The target is a pentatricopeptide repeat-containing protein from Pentapetalae, and the sequence used here may be just one domain of it. The site is a helical surface where hydrophobic side chains sit among charged ones, many of them glutamates. The binder is a 126-residue nanobody.

Target sequence: MKQVVQKARLTPRPVIVMKVMATLRANREIWKAVELIEFLERKGIPVGFESYELVVEGCLECCEYVLTGKVIVAMTERGFIPYIRVRQKVVEGLVNVNEFKLAYSVRESFAELGS

Starting nanobody: QVQLVESGGGLVQAGGSLRLSCAVSGRTSNLRQLGWFRQAPGKEREFVATITWRGTLTLYADSVKGRFTISRDTAKNMVFLQMNSLKIEDTALYYCAVSRVISILEDLSRDYVDYWGQGTQVTVSS

Numbering runs sequentially along each chain, with no antibody scheme applied. The structures and the effect of every substitution are computed, not measured.

At the start, the nanobody's CDR1 and CDR2 gather around target E77, with CDR2 reaching on to target S105 and S109. CDR3 covers a hydrophobic patch including target W31, V34 and A74, along with the charged E38 and R42. Each design is made from the best design so far and compared with it.

## Design 1: T56->I

Binder T56, in CDR2, rests against target E108 and S109 and hydrogen bonds to target S105 through its backbone. In this binder, T56->I does not appreciably alter predicted binding.

Isoleucine keeps those contacts and leans on target S105 too, while binder R32 loses a hydrogen bond to the target E77 backbone. A backbone bond needs no particular side chain, which may explain the tolerance. T56 stays.

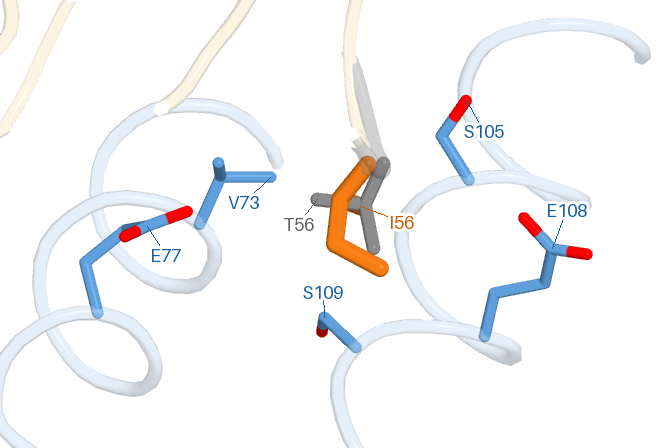
T56->I near target S105, E108 and S109, with the old side chain in gray, the new one in orange and target residues in blue. Throughout, dashed lines are the polar contacts of just the one model drawn; the description keeps to bonds found in a majority of the models.

## Design 2: L57->D

Binder L57, also in CDR2, touches target V73. Grafting L57->D onto the starting design leaves its modelled grip about the same.

Aspartate gives up V73 and hydrogen bonds to target S105, so a polar contact may be making up for a hydrophobic one. The substitution is not kept.

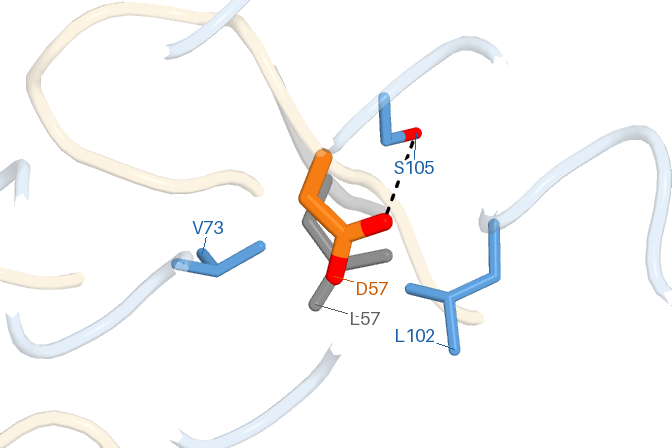
L57->D with target V73, L102 and S105.

## Design 3: R54->N

Binder R54, in CDR2, lies along target E77 and S109, hydrogen bonding to target T76 and the S109 backbone, while its own backbone bonds to E77. When you put R54->N into the binder, predicted affinity falls.

Asparagine bonds to E77 but loses T76 and S109, probably because it is too short to span them. R54 stays.

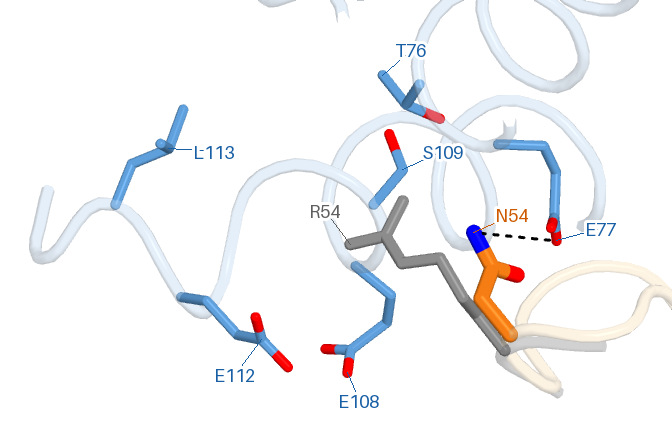
R54->N with target T76, E77, S109 and their neighbors.

## Design 4: I102->V

Binder I102, in CDR3, sits against target A74 and E77. Introduced into the starting design, I102->V produces a gain in predicted binding.

Valine keeps both contacts with one carbon fewer, and binder R54 now rests against target T76 as well. The smaller side chain may let the loops seat more closely. This becomes the best design so far.

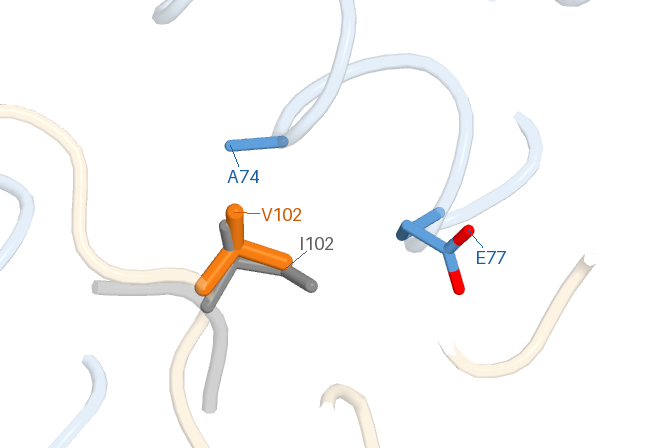
I102->V with target A74 and E77.

## Design 5: R32->F + R54->T

Binder R32, in CDR1, touches target E77 and lies near the like charge of target R78. Binder R54 now reaches target L113 and forms a salt bridge with target E112, on top of its earlier contacts. The binder is altered by R32->F + R54->T, and its modelled grip is loosened.

Phenylalanine lies against E77 and R78 without the charge repulsion, but threonine retains only E77. Losing arginine's reach is a plausible cause, as in design 3, though the two effects can't be separated. Neither is kept.

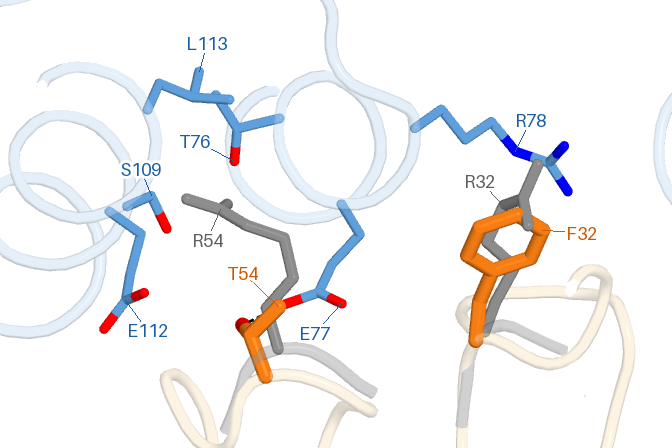
R32->F + R54->T with target T76, E77, R78, S109, E112 and L113.

## Design 6: S99->R + L105->N

In CDR3, binder S99 only grazes target R42. Binder L105 covers target W31, V34, E35 and E38, with a backbone hydrogen bond to E38. Per the model, S99->R + L105->N probably lowers affinity.

The new arginine puts a positive charge beside target R42, and asparagine touches only W31. Either repulsion or lost hydrophobic cover could account for the drop, and both substitutions are discarded.

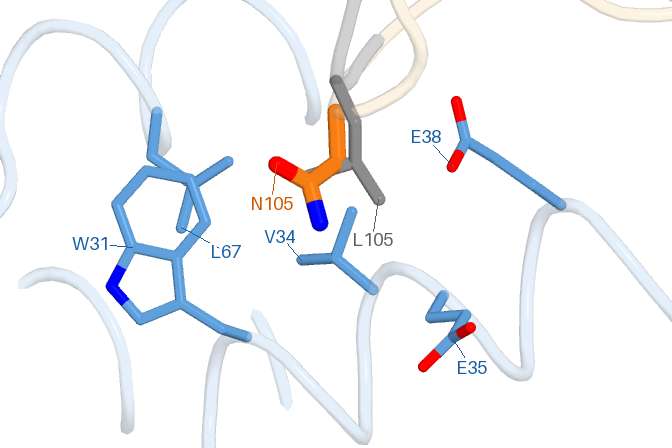
L105->N with target W31, V34, E35, E38 and L67.

## Design 7: Y112->D

Binder Y112, in CDR3, lies against target R42. In this binder, Y112->D makes no real difference to predicted binding.

Aspartate holds the contact and adds a salt bridge to R42, which perhaps just compensates for the missing ring. Y112 stays.

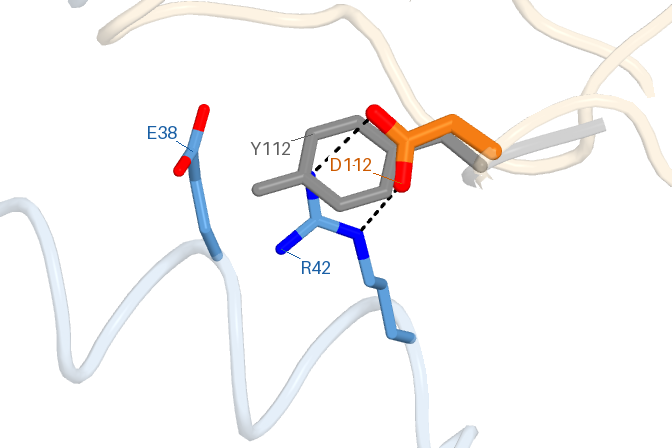
Y112->D with target E38 and R42.

## Design 8: T56->V

Binder T56 still touches target E108 and S109 and bonds to target S105 through its backbone. Grafting T56->V onto the best design so far leaves its computed grip essentially unchanged.

Valine keeps the backbone bond and S109 but lets go of E108. As with isoleucine, the threonine hydroxyl looks dispensable in this setting. The substitution is not carried forward.

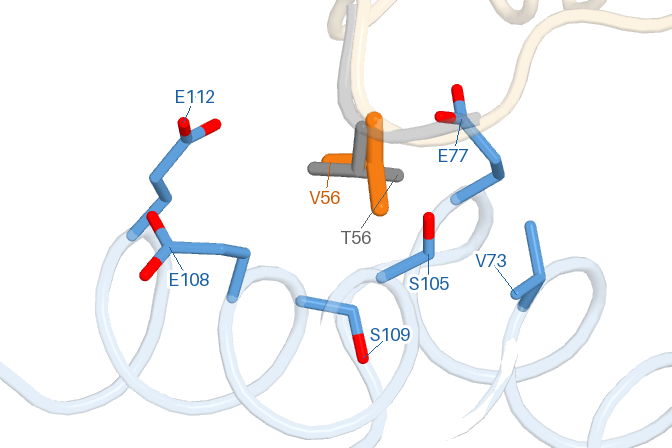
T56->V with target S105, E108, S109 and their neighbors.

## Design 9: L57->I + V101->Y

Binder L57 touches target V73, and binder V101, in CDR3, touches target E41 and R42. When you put L57->I + V101->Y into the binder, predicted affinity falls sharply.

Both new residues add contacts, isoleucine with target S105 and tyrosine with target E38. However, binder R54 loses target T76 and its bond to the target S109 backbone. The bulky tyrosine may shift the whole nanobody, but neither substitution is tested alone. Both are dropped.

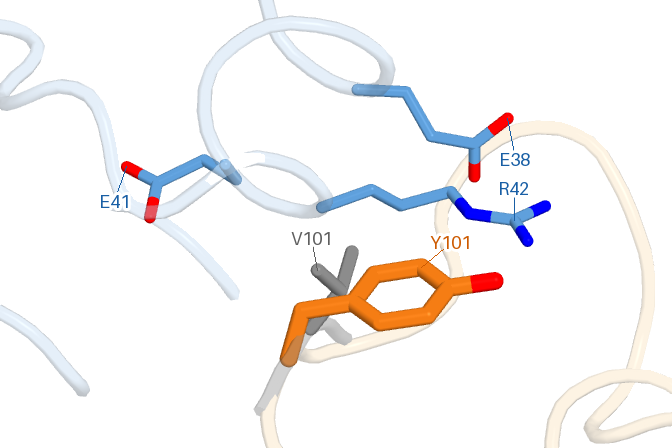
V101->Y with target E38, E41 and R42.

## Design 10: R54->Y

Binder R54 spans target T76, E77, S109, E112 and L113, using hydrogen bonds and a salt bridge. Introduced into the best design so far, R54->Y produces a large loss in predicted binding.

Tyrosine keeps only E77, and a new bond from binder T56 to that glutamate doesn't make up the difference. Size alone seems insufficient, since a rigid, neutral ring can't copy arginine's flexible chain and charged tip. R54 is retained.

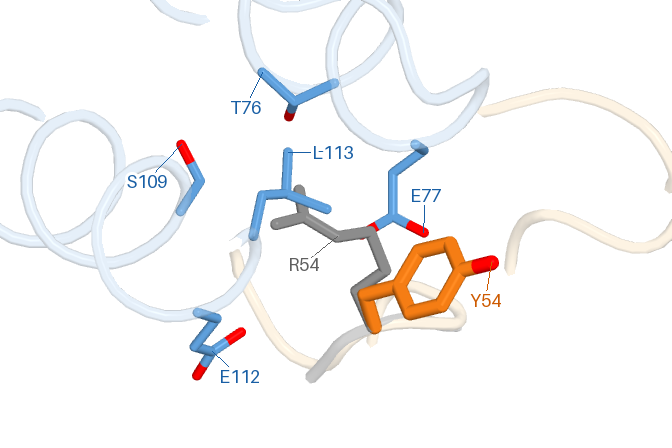
R54->Y with target T76, E77, S109, E112 and L113.

## Design 11: R54->Y + V113->T

Binder R54 has the same broad reach, while binder V113, in CDR3, has no consistent contact with the target. The binder is altered by R54->Y + V113->T, and its modelled grip is greatly loosened.

Tyrosine again holds only target E77, and threonine stays out of contact. Binder D114 gains a salt bridge to target R42, but the result resembles R54->Y alone, which is probably the cause. Neither is kept.

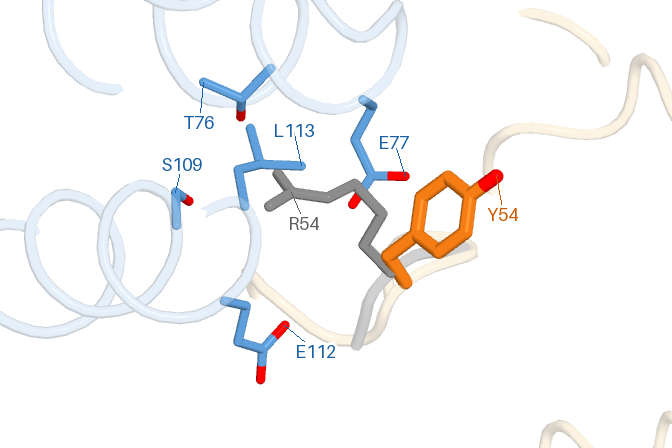
R54->Y, from the paired substitution, with target T76, E77, S109, E112 and L113.

## Design 12: T52->Q

Binder T52, in CDR2, sits against target E77. Per the model, T52->Q probably lowers affinity a great deal.

Glutamine hydrogen bonds to E77 and reaches target V73, but binder R54 loses target T76 and no longer lies along E77. The longer side chain seems to gain its contacts by crowding a more valuable neighbor. T52 stays.

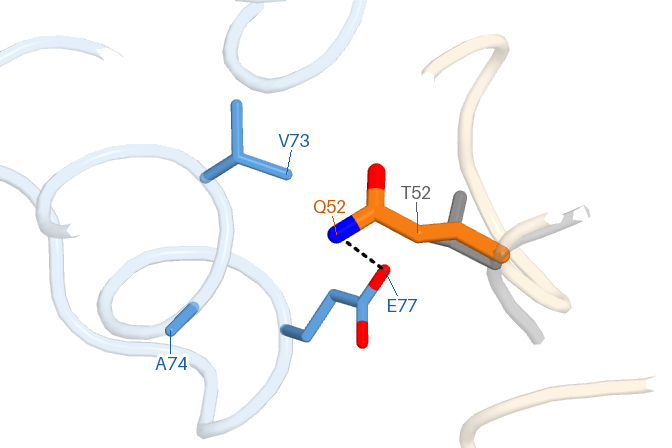
T52->Q with target V73, A74 and E77.

## Design 13: W53->G + Y112->E

Binder W53, in CDR2, only brushes target E77, and binder Y112 rests on target R42. In this binder, W53->G + Y112->E boosts predicted binding.

The glycine backbone hydrogen bonds to E77, and the glutamate makes a salt bridge and a backbone bond to R42. Binder T56 also gains a hydrogen bond to target S109, and binder S99 gains one to R42. Glycine may free the loop to settle while glutamate complements the arginine, but their shares are unknown, and aspartate's salt bridge brought no gain in design 7. Both go into the new best design so far.

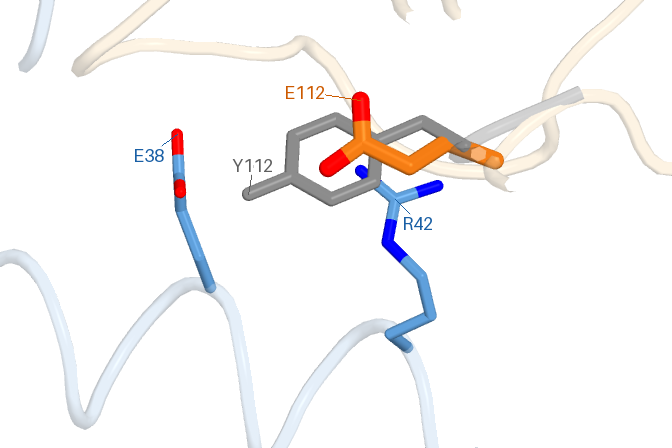
Y112->E with target E38 and R42.

## Design 14: T56->N + S103->K

Binder T56 now hydrogen bonds to target S109 in addition to its contacts with target S105 and E108. Binder S103, in CDR3, lightly touches target E38 and R42. Grafting T56->N + S103->K onto the best design so far loosens its modelled grip markedly.

Asparagine loses E108 and the S109 hydrogen bond. Lysine forms a salt bridge with E38, but also brings positive charge into the neighborhood of R42. Either change could be responsible, and both are discarded.

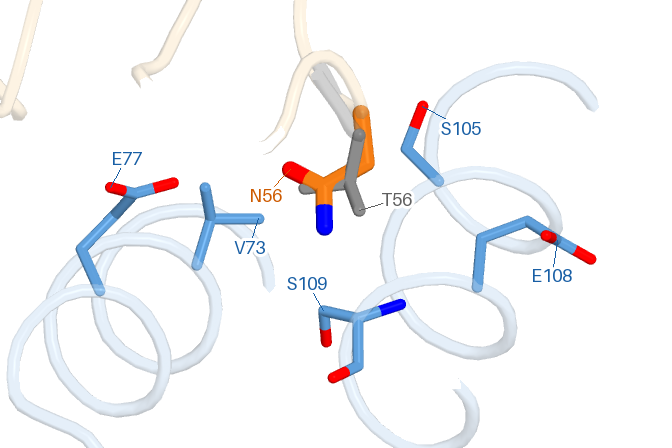
T56->N with target S105, E108, S109 and their neighbors.

## Design 15: D107->P

Binder D107, in CDR3, makes no lasting contact with the target. When you put D107->P into the binder, predicted affinity falls.

The backbone at binder 106 and 107 gains bonds to target R42, and at 106 to target E38. Meanwhile binder S99 loses its bond to R42, binder T56 its bond to target S109, and binder V101 its contact with target E41. Proline restricts the backbone and probably reshapes the loop at a net cost. D107 stays.

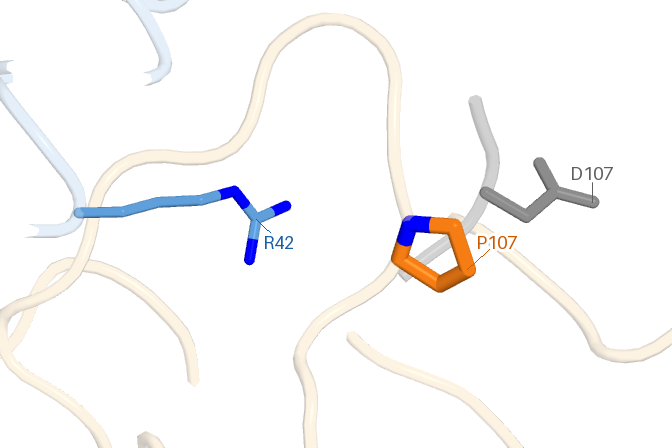
D107->P with target R42.

## Design 16: R54->Y + L57->F

Binder R54 hydrogen bonds to target T76 and S109 and touches target E77 and L113. Binder L57 touches target V73 and S105. Introduced into the best design so far, R54->Y + L57->F produces a large loss in computed binding.

Tyrosine reaches target E112 and L113 this time, and phenylalanine adds target L102, but the bonds to T76 and S109 are gone. Extra surface contact apparently can't replace them, in line with the other R54->Y designs. Neither is kept.

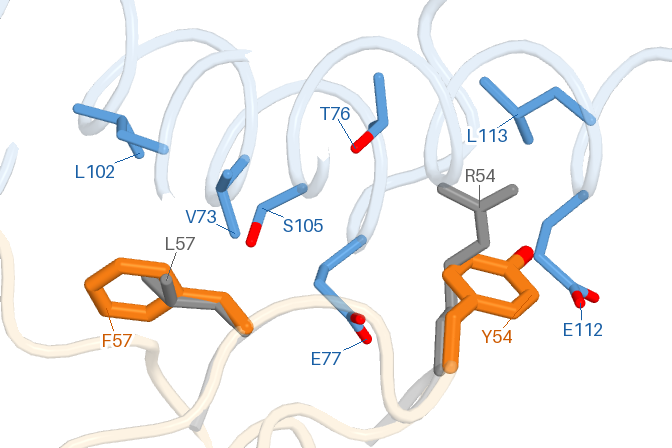
R54->Y + L57->F with target V73, T76, E77, L102, S105, E112 and L113.

## Design 17: Q33->E

Binder Q33, in CDR1, has no regular contact with the target. The binder is altered by Q33->E, and its modelled grip is tightened.

Glutamate makes no regular contact either. Elsewhere, binder I104 no longer rests against target E38, and binder E112 loses its backbone bond to target R42, so the contacts don't explain the gain. This is now the best design so far.

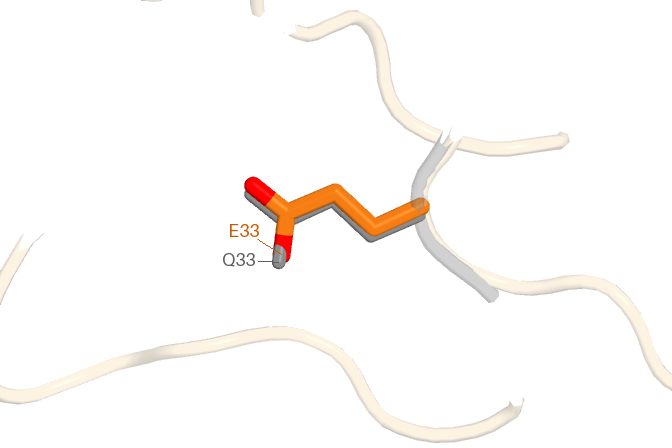
Q33->E, with no target residue close enough to be drawn.

## Design 18: V102->D

Binder V102 sits against target A74 and E77. Per the model, V102->D probably lowers affinity steeply.

Aspartate leaves both for a salt bridge with target R78, and binder R32, T52 and G53 all lose contacts with E77. An acid likely fits poorly between an alanine and a glutamate, disturbing the residues around it. V102 stays.

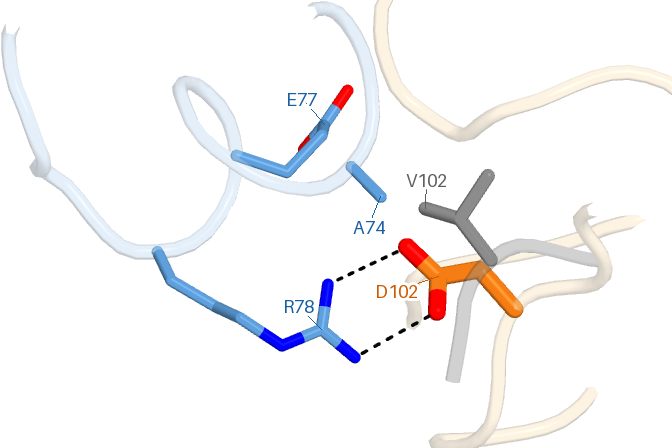
V102->D with target A74, E77 and R78.

## What this target wants

The best design overall is design 17, carrying Q33->E + W53->G + I102->V + Y112->E. It is predicted to bind far better than the start, with a confidently modelled interface.

Final nanobody: QVQLVESGGGLVQAGGSLRLSCAVSGRTSNLRELGWFRQAPGKEREFVATITGRGTLTLYADSVKGRFTISRDTAKNMVFLQMNSLKIEDTALYYCAVSRVVSILEDLSRDEVDYWGQGTQVTVSS

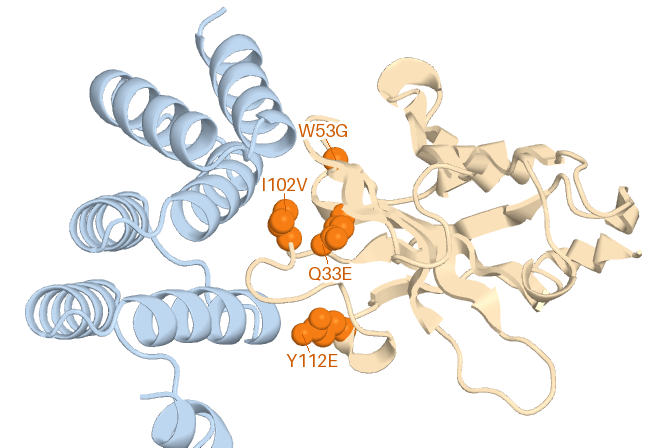
The final complex, with the target in pale blue, the binder in pale orange and side chains that differ from the start as orange spheres.

The predictions favor a close fit around target E77, which is met by binder R32, T52, G53, R54 and V102. They favor arginine at binder 54 for its reach to target T76 and S109, and every design that replaces it fares worse. Binder 52 suits a short side chain, and 102 a small hydrophobic one. Binder 56 and 57 look more forgiving in single substitutions.

On the CDR3 side, the best model keeps hydrophobic I104 and L105 over the patch around target V34, with V101 beside target E41. Target R42 is met by binder S99, S103 and E112, suggesting small polar or acidic partners. Glutamate at binder 112 and glycine at 53 are supported only as a pair, and glutamate at 33 is favored for no visible reason.

The predictions argue against glutamine at binder 52, aspartate at 102 and proline at 107. On weaker evidence from paired substitutions, they also discourage bulk at 101, a polar residue at 105 and positive charge near target R42. Above all, they favor protecting the network around target E77 and binder R54, since new contacts gained at its expense repeatedly come with weaker predicted binding.